Side-chain changes in an antibody against a bacterial toxin

The surface this antibody covers, on a toxin from an uncultured bacterium, is a patchwork of helices, loops and strands, with an acidic side, a basic side and aromatic residues between them. The binder is an Fv made of VH and VL domains. Binding is only predicted here: every structure is computed, and every outcome comes from a model's scoring of the interface, with nothing measured.

Target: MKYLDWDEKKNQKLISERGISFEEIKVAMESGKILDNFDHSNQTHYPGQKIMAVEINGYVYLVPYVEEKKKYFLKTIIPSRKATKKYLRR

Starting design: VH: EVQLVESGGGLVQPGGSLRLSCAASGLTLSSYSMRWVRQAPGKGLEWVSLIVISGTAVYADSVKGRFIISRHNSKNILYLQMNSLRAEDTAVYFCARFSGDGGADVWGQGTAVTVSA VL: DIQLTQSPSFLSASVGDRVTITCRASQGIDTEVAWYQQKPGRAPKLLIYAADLLQSGVPSRFSGSGSGTVFTLTISSLQPEDFATYYCQQAYRIPWTFGQGTKLEIK

Folding the sequences together gives this model.
């Protein structure tokens, strides 16, 4: 698995506003909790972006990211009730 | 089985200090966002603090600058250092594990703190 | 800060009744609401998260609904063990805030 990276200023904003960090995502990925991976549907506005669906303690987050040669650069963390229902509650 | 057990509560004078402990079993504290929530006698619930996996802490305005959340990873214990205590800090203090979308799915039974002269 | 107001604050009902408790947020919080049950001297117990998702091990008579600013917790057939205080919590933004509680008494 490639190295994970992110903007630390964005990470601190996610922590202060929502209480979740990219480190939570990293731990979940290392524990095999990636449920799905797909391209961003709007490639015109988000060229090259992909989305991981990641489970943390019974809830699913969508994590937009860009794949680079050595790393995945994580953009943000989006809680998703819809994805939780799709992947965990079927 | 996941369990959280708080300790360290007691009677303390205003301006005093107290350190609460939350011992965890069945879960590794350093793998979760953890929080403290308190409940004053006869009152509702109030979020106090959280610590994310990286060790970054966030505090409610009412305790910012006076309380310090921390953890000891090898002992699997969460702490809340409470300084400059005030009468309004009188409450039962619960530690809790983050559950998905901001709720808390595992709670300890609480430890009581009374701040009075 | 996001204020949550529960109604009613106090409710008395009989075993077998359908009970509804409402939580109103001071601003839109999407579906990011949790519901807790708390019995005297005990810690809160998570019932519902994300407005309508039932926590594992919680009886199916409990359900949640709502989005935006108005949310409900429903107990479809009240049981004697449901005597408790119920709290809603918004999970939308820190500081996480709770409703003032609804005390449910069984007749």
């Amino acid at each position: 698995m490639k190295y994970l990276d992110w903007d630390e200023k964005k990470n601190q904003k996610l922590i202060s506003e929502r209480g979740i960090s990219f480190e939570e995502i990293k731990v979940a990925m290392e524990s095999g909790k990636i449920l799905d991976n797909f391209d961003h549907s709007n490639q015109t506005h988000y060229p090259g972006q992909k989305i991981m669906a990641v489970e943390i303690n019974g809830y699913v987050y969508l994590v937009p990211y860009v794949e680079e040669k050595k790393k995945y650069f994580l953009k943000t963390i989006i809680p998703s009730r819809k994805a939780t229902k799709k992947y965990l509650r079927r | 089985e996941v369990q959280l057990v708080e300790s360290g509560g007691g009677l303390v004078q205003p301006g005093g200090s107290l350190r609460l402990s939350c011992a965890a079993s069945g879960l590794t504290l350093s793998s979760y966002s953890m929080r403290w929530v308190r409940q004053a006698p006869g009152k509702g619930l109030e979020w106090v603090s959280l610590i994310v996996i990286s060790g970054t802490a966030v505090y409610a305005d009412s305790v910012k600058g006076r309380f310090i959340i921390s953890r000891h990873n090898s002992k699997n214990i969460l702490y809340l250092q409470m300084n400059s205590l005030r009468a309004e800090d009188t409450a039962v203090y619960f530690c809790a594990r983050f559950s998905g979308d901001g709720g808390a799915d595992v709670w300890g039974q609480g430890t009581a703190v009374t701040v009075s002269a | 800060d996001i204020q949550l107001t529960q109604s009613p604050s106090f409710l008395s009902a009989s075993v077998g009744d359908r009970v509804t408790i409402t939580c109103r947020a001071s601003q839109g919080i999407d579906t990011e609401v949790a519901w807790y049950q708390q019995k005297p001297g005990r810690a809160p117990k998570l019932l519902i998260y994300a407005a309508d998702l039932l926590q594992s091990g919680v009886p199916s008579r409990f359900s949640g609904s709502g989005s935006g600013t108005v949310f409900t917790l429903t107990i479809s057939s009240l049981q004697p063990e449901d005597f408790a205080t119920y709290y809603c919590q918004q999970a939308y933004r820190i500081p996480w805030t709770f409703g003032q509680g609804t005390k449910l008494e069984i007749k």

Numbering is sequential along each chain, and residues without a VH or VL label belong to the target. Initially, VH CDR-H2 lies against helical Ile15, Glu23, Glu24 and Val27, while CDR-H3 reaches Asn57, Tyr59 and Tyr61. VL covers Ser16 through Gly19, shares Tyr59, and offers acidic side chains to Arg18, Arg81 and Lys85. Each step alters the baseline, the best design so far.

Step 1 puts asparagine in place of VH Asp101, in CDR-H3, and computed binding goes up. Both side chains rest against Tyr59, and VL Asp52 and VL Leu53 gain contact with Arg81. Asparagine keeps the shape of aspartate without its charge, which may be easier to shelter from water beside an aromatic ring. The change joins the baseline.

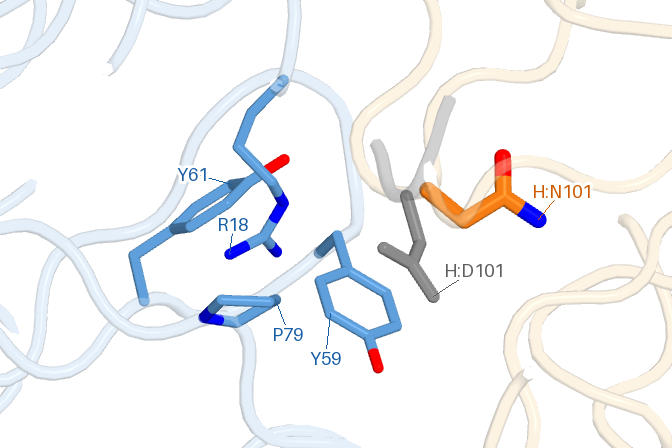
Asparagine (orange) replaces VH Asp101 (gray) near target Arg18, Tyr59, Tyr61 and Pro79 (blue). Dashes in these pictures mark polar contacts in a single prediction; the description keeps to bonds found in a majority of the models.

Step 2 combines glycine in place of VH Ser99 with tryptophan in place of VL Tyr92, and predicted binding is essentially unchanged. The CDR-H3 serine only grazes Asn57 and Tyr61, and glycine still grazes Asn57. In CDR-L3, either ring makes scant contact with Glu17 and Arg18. VH Ser33 gains a hydrogen bond to Glu24, to no evident benefit, and neither change is kept.

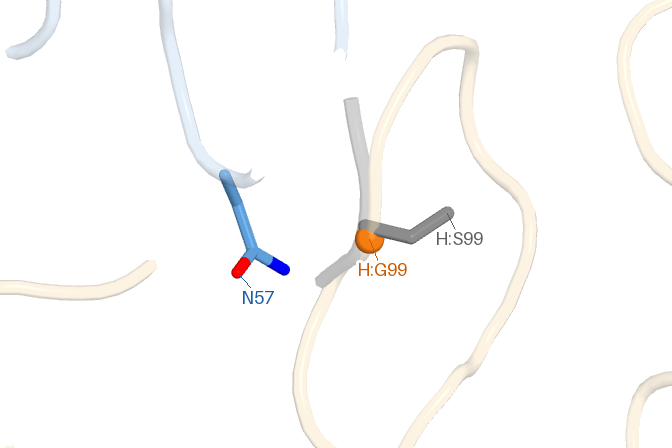
Glycine replaces VH Ser99 beside target Asn57.

Step 3, with phenylalanine in place of VH Gly100 and glycine in place of VL Arg93, is far inferior by the score. In the baseline, the CDR-H3 glycine hydrogen-bonds through its backbone to Tyr61, and the CDR-L3 arginine lies against Edge residue Glu17. The variant cannot be placed reliably on the target. A ring may not fit where glycine approaches so closely, or the new glycine may loosen CDR-L3; this step cannot separate the two. Both are dropped.

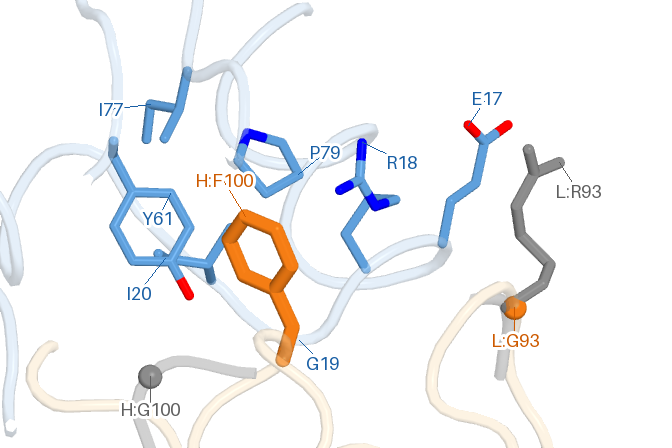
Phenylalanine at VH 100 and glycine at VL 93 are laid onto the earlier pose, near target Glu17, Arg18, Gly19 and Tyr61.

Step 4 tries aspartate in place of VL Thr31, in CDR-L1, and computed binding stays about level. Threonine touches Arg81, and aspartate adds a salt bridge to that contact. Elsewhere, VL Glu32 and VL Tyr92 gain polar links to Arg18, and VL Ala50 to Arg81. An exposed ion pair often barely repays the water it displaces, which may explain the flat result. The baseline stands.

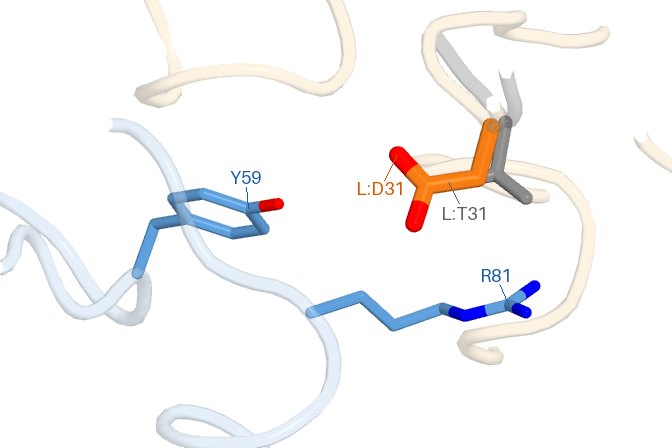
Aspartate replaces VL Thr31 near target Tyr59 and Arg81.

In step 5, glutamine in place of VH Phe98 is computed to be favorable. The CDR-H3 phenylalanine hardly reaches Gly19 and Asn57. Glutamine donates a hydrogen bond to the backbone of Gly19, and its own backbone bonds to Asn57. VH Ser33 also gains a bond to Glu24, and VH Gly100 a backbone-to-backbone bond with Asn57. An amide can satisfy exposed loop backbone as a hydrocarbon ring cannot, a plausible source of the gain. Glutamine is carried forward.

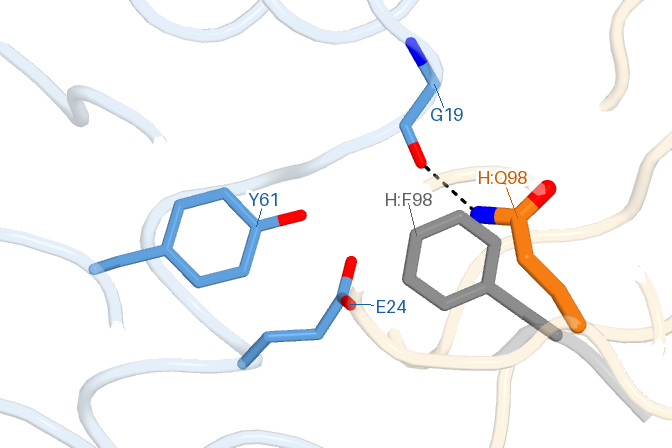
Glutamine replaces VH Phe98 near target Gly19, Glu24 and Tyr61.

Step 6 brings asparagine in place of VH Ser54 and serine in place of VL Arg93, with no real shift in predicted binding. In CDR-H2, asparagine keeps the serine's contact with Glu23 and adds a hydrogen bond, while VH Ile53 also settles against Glu23. At VL 93, old and new side chains both merely brush Glu17. The added bond may simply replace one to water. Neither change is retained.

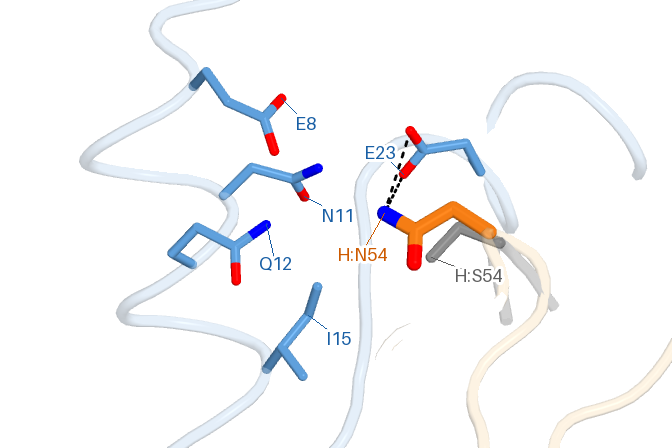
Asparagine replaces VH Ser54 near target Gln12, Ile15 and Glu23.

With tryptophan in place of VH Ser33 and glutamate in place of VH Gly100, step 7 sends computed binding sharply down. The CDR-H1 serine had bonded to Glu24, and the glycine's backbone to Asn57 and Tyr61; now no trustworthy pose emerges. Both replacements add bulk at close contacts, and glutamate adds charge. As in step 3, losing VH Gly100 accompanies a collapse, though again it does not change alone. The pair is discarded.

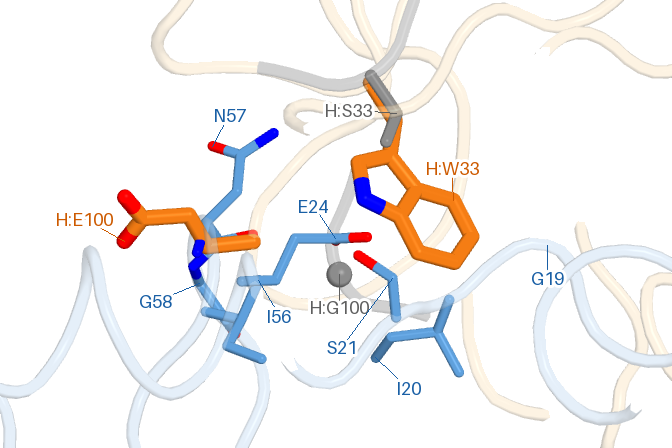
Tryptophan at VH 33 and glutamate at VH 100 are laid onto the earlier pose, near target Gly19, Ser21, Glu24 and Asn57.

Step 8 pairs valine in place of VH Ser33 with aspartate in place of VL Thr31, and the result is superior by the score. Valine trades the hydrogen bond to Glu24 for packing against it, and aspartate again bridges to Arg81. In CDR-H2, VH Ile53 gains contact with Glu23 and a backbone bond to Glu24, and VH Val58 reaches Ile15. VH Tyr32 and the VH Gly100 backbone lose contacts with Asn57.

Since aspartate alone made little difference in step 4, valine may be seating VH more snugly against the helices. The baseline has changed since then, however, and valine is never tried alone, so the credit stays with the pair. Both enter the baseline.

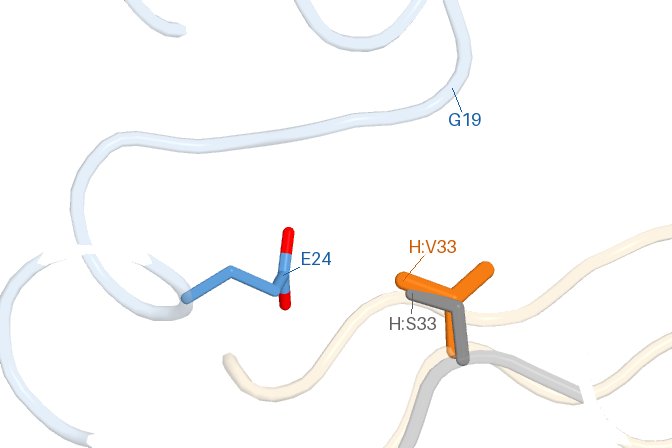
Valine replaces VH Ser33 near target Gly19 and Glu24.

Step 9 tests glycine in place of VH Ser99 by itself, and it is predicted to be harmless. Either residue only skims Asn57. VH Gly100 recovers its backbone bond to Asn57, while VL Tyr92 loses its bond to Arg18. The serine side chain appears to contribute little, but with nothing gained it stays.

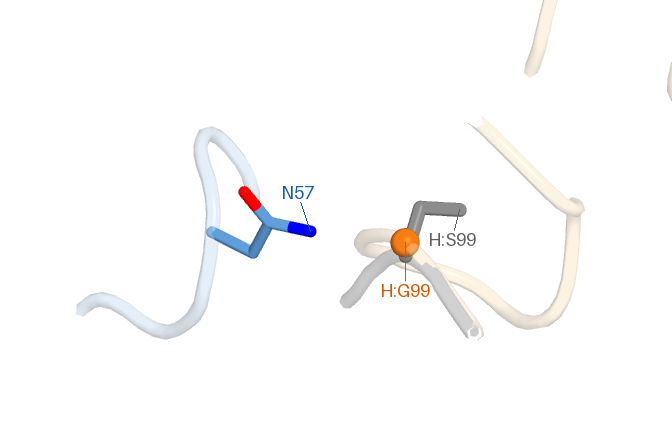
Glycine replaces VH Ser99, with target Asn57 alongside.

Alanine in place of VL Tyr49, a framework residue, leaves predicted binding much the same in step 10. Tyrosine lies against Tyr59 and hydrogen-bonds to Arg89 and the Gly58 backbone, whereas alanine holds no lasting contact. VH Gly100 regains its bond to Asn57, but the contacts do not really explain why so much can go at so little cost. The baseline keeps tyrosine.

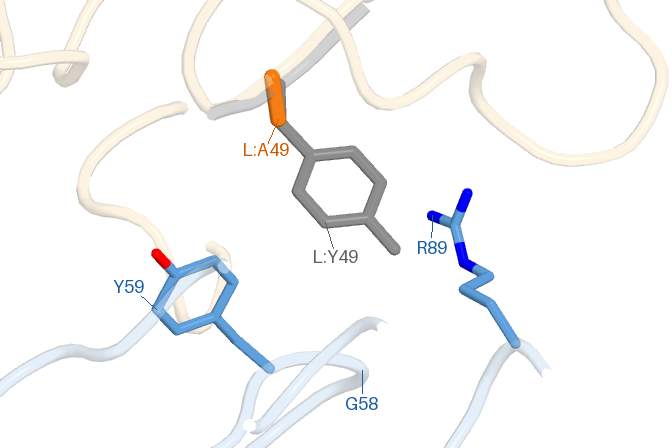
Alanine replaces VL Tyr49 near target Gly58, Tyr59 and Arg89.

Step 11 puts valine in place of VH Ile53, in CDR-H2, and computed binding holds steady. The shorter side chain no longer reaches Val27 but preserves the packing against Glu23 and Glu24 and the backbone bond to Glu24. VH Tyr32 returns to Asn57. The reach to Val27 thus seems dispensable, though isoleucine remains.

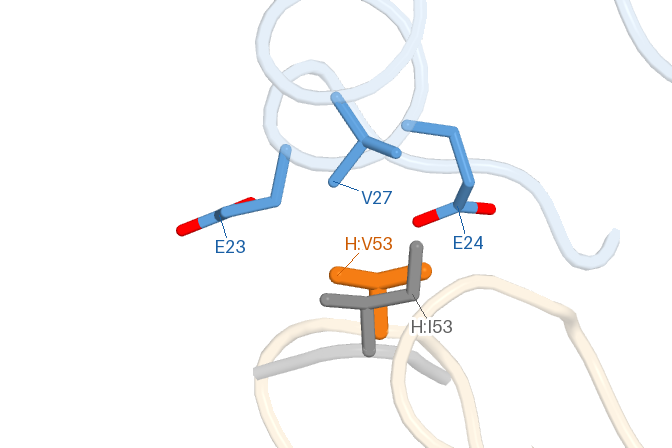
Valine replaces VH Ile53 near target Glu23, Glu24 and Val27.

In step 12, asparagine in place of VH Arg97 is about even by the score. Both sit at the base of CDR-H3, in marginal contact with Asn57. VH Tyr32 gains contact with Asn57, while bonds from VH Asp105 to Asn57 and from VL Tyr49 to Gly58 disappear. These shifts apparently cancel or matter little, and the change is set aside.

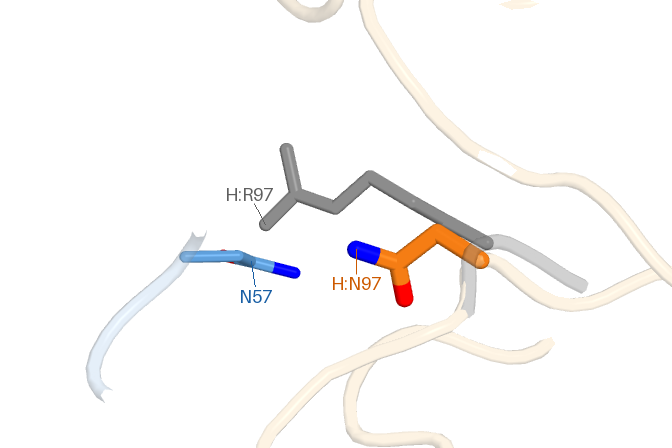
Asparagine replaces VH Arg97 beside target Asn57.

Step 13 introduces glutamine in place of VH Val52 and leucine in place of VH Gln98, and predicted binding is greatly reduced. The CDR-H2 valine had made a hydrophobic contact with Ile15, and the original glutamine had bonded to the Gly19 backbone. The variant has no dependable pose. It sets a polar group against a greasy residue and removes a hydrogen-bond donor, and either could be responsible. Neither is kept.

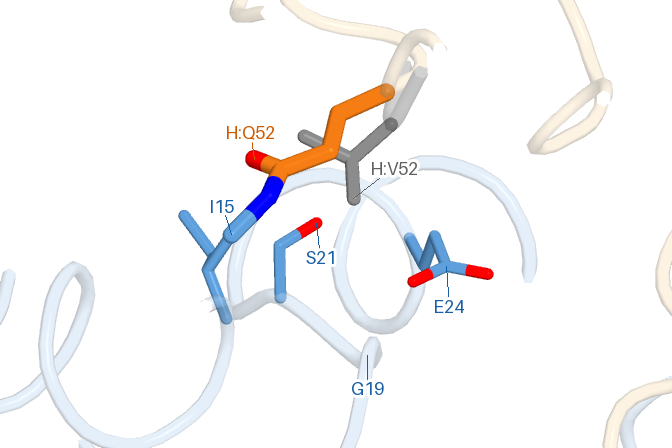
Glutamine replaces VH Val52 near target Ile15, Gly19, Ser21 and Glu24.

Isoleucine in place of VH Ser54, in step 14, is computed to be unfavorable. It still touches Glu23, but neighboring VH Ile53 loses its backbone bond to Glu24, and VL Tyr49 its bond to Gly58. A branched, nonpolar side chain may sit poorly beside the carboxylate and nudge the loop out of position, whereas polar asparagine was accommodated in step 6. Serine stays.

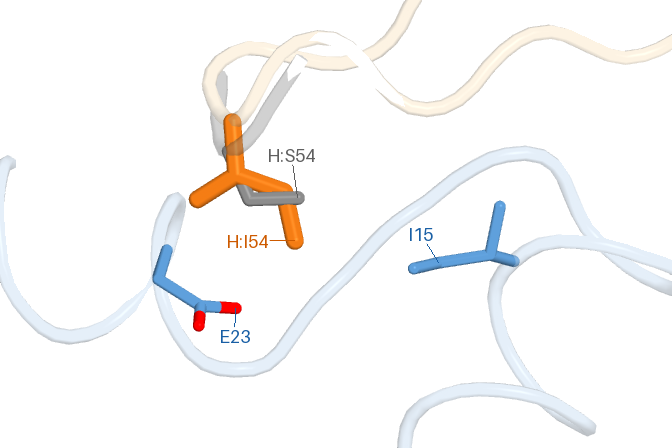
Isoleucine replaces VH Ser54 near target Ile15 and Glu23.

Step 15 puts glycine in place of VH Ser54, and predicted binding is practically unchanged. Contact with Glu23 fades to a light touch. This suggests that the position supplies little itself, and that isoleucine's penalty came from what it added. The baseline is unaltered.

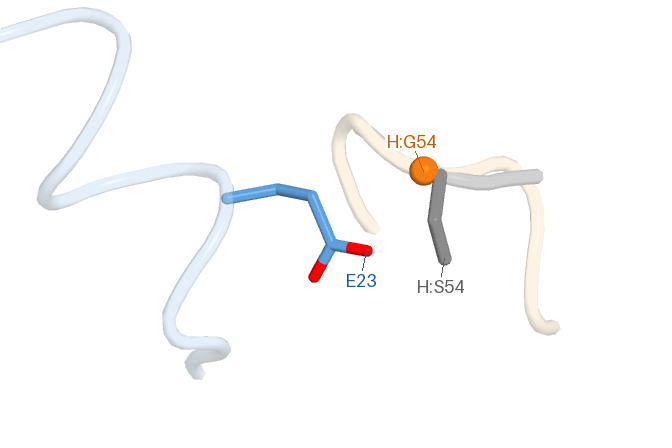
Glycine replaces VH Ser54 beside target Glu23.

Step 16 combines isoleucine in place of VH Val52 with glycine in place of VH Ser54, and computed binding goes down. Isoleucine still meets Ile15, and glycine again hardly touches Glu23. VH Gly100 gains its bond to Asn57, and VL Tyr49 loses its bond to Gly58. Because glycine alone was neutral on this same baseline, isoleucine is the likely cause, perhaps because its extra carbon crowds a close fit. Both are dropped.

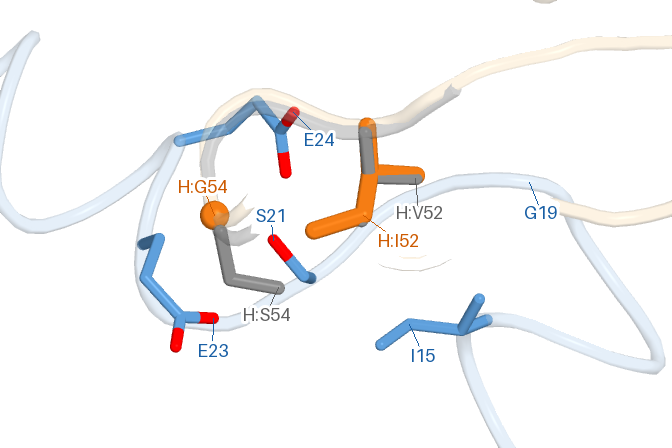
Isoleucine at VH 52 and glycine at VH 54 are shown near target Ile15, Gly19, Ser21, Glu23 and Glu24.

In step 17, glutamine in place of VL Arg93 is predicted to be neither helpful nor harmful. Arginine lies against Glu17 but also near the like charge of Arg18. Glutamine avoids that repulsion and gives up most of the contact, effects that may offset each other. It is not adopted. This tolerance, like that for serine in step 6, casts more suspicion on the loss of VH Gly100 in step 3.

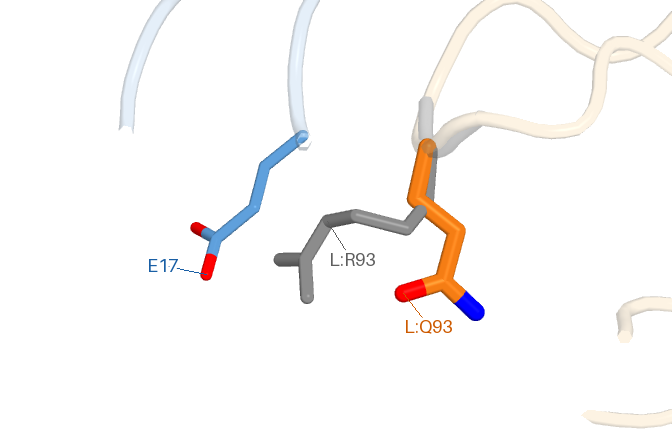
Glutamine replaces VL Arg93 beside target Glu17.

The best design overall is the one from step 8, carrying VH Val33, VH Gln98, VH Asn101 and VL Asp31. Its interface is modelled with confidence, and its predicted binding is far better than that of the starting design.

Final design: VH: EVQLVESGGGLVQPGGSLRLSCAASGLTLSSYVMRWVRQAPGKGLEWVSLIVISGTAVYADSVKGRFIISRHNSKNILYLQMNSLRAEDTAVYFCARQSGNGGADVWGQGTAVTVSA VL: DIQLTQSPSFLSASVGDRVTITCRASQGIDDEVAWYQQKPGRAPKLLIYAADLLQSGVPSRFSGSGSGTVFTLTISSLQPEDFATYYCQQAYRIPWTFGQGTKLEIK

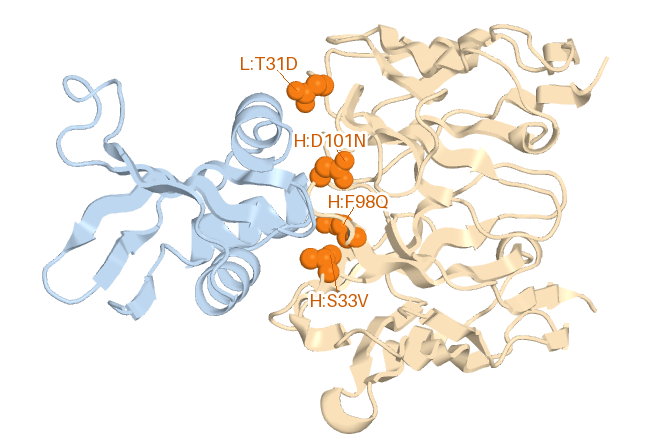
The whole final complex shows the target in pale blue, the binder in pale orange, and side chains that differ from the start as orange spheres.

For this target, the predictions favor neutral amides in CDR-H3: glutamine at VH 98 to bond with the Gly19 backbone, and asparagine at VH 101 against Tyr59. They favor compact hydrophobic residues against the helices, with valine at VH 52 on Ile15 and isoleucine or valine at VH 53 on Glu23 and Glu24. Valine at VH 33 is favored together with aspartate at VL 31. Acidic VL Glu32 and VL Asp52 complement Arg18, Arg81 and Lys85, and VL Ile94 and VL Trp96 cover the stretch from Ser16 to Gly19, although none of these is tested by a change.

The predictions argue against enlarging VH Val52 or putting a bulky hydrophobic residue at VH 54, where small or polar ones are tolerated. With less certainty, since the evidence comes from paired changes, they favor keeping glycine at VH 100 and avoiding tryptophan at VH 33 and leucine at VH 98. VH 97, VH 99, VL 49 and VL 93 allow some latitude, and an added salt bridge or hydrogen bond does not by itself ensure better predicted binding.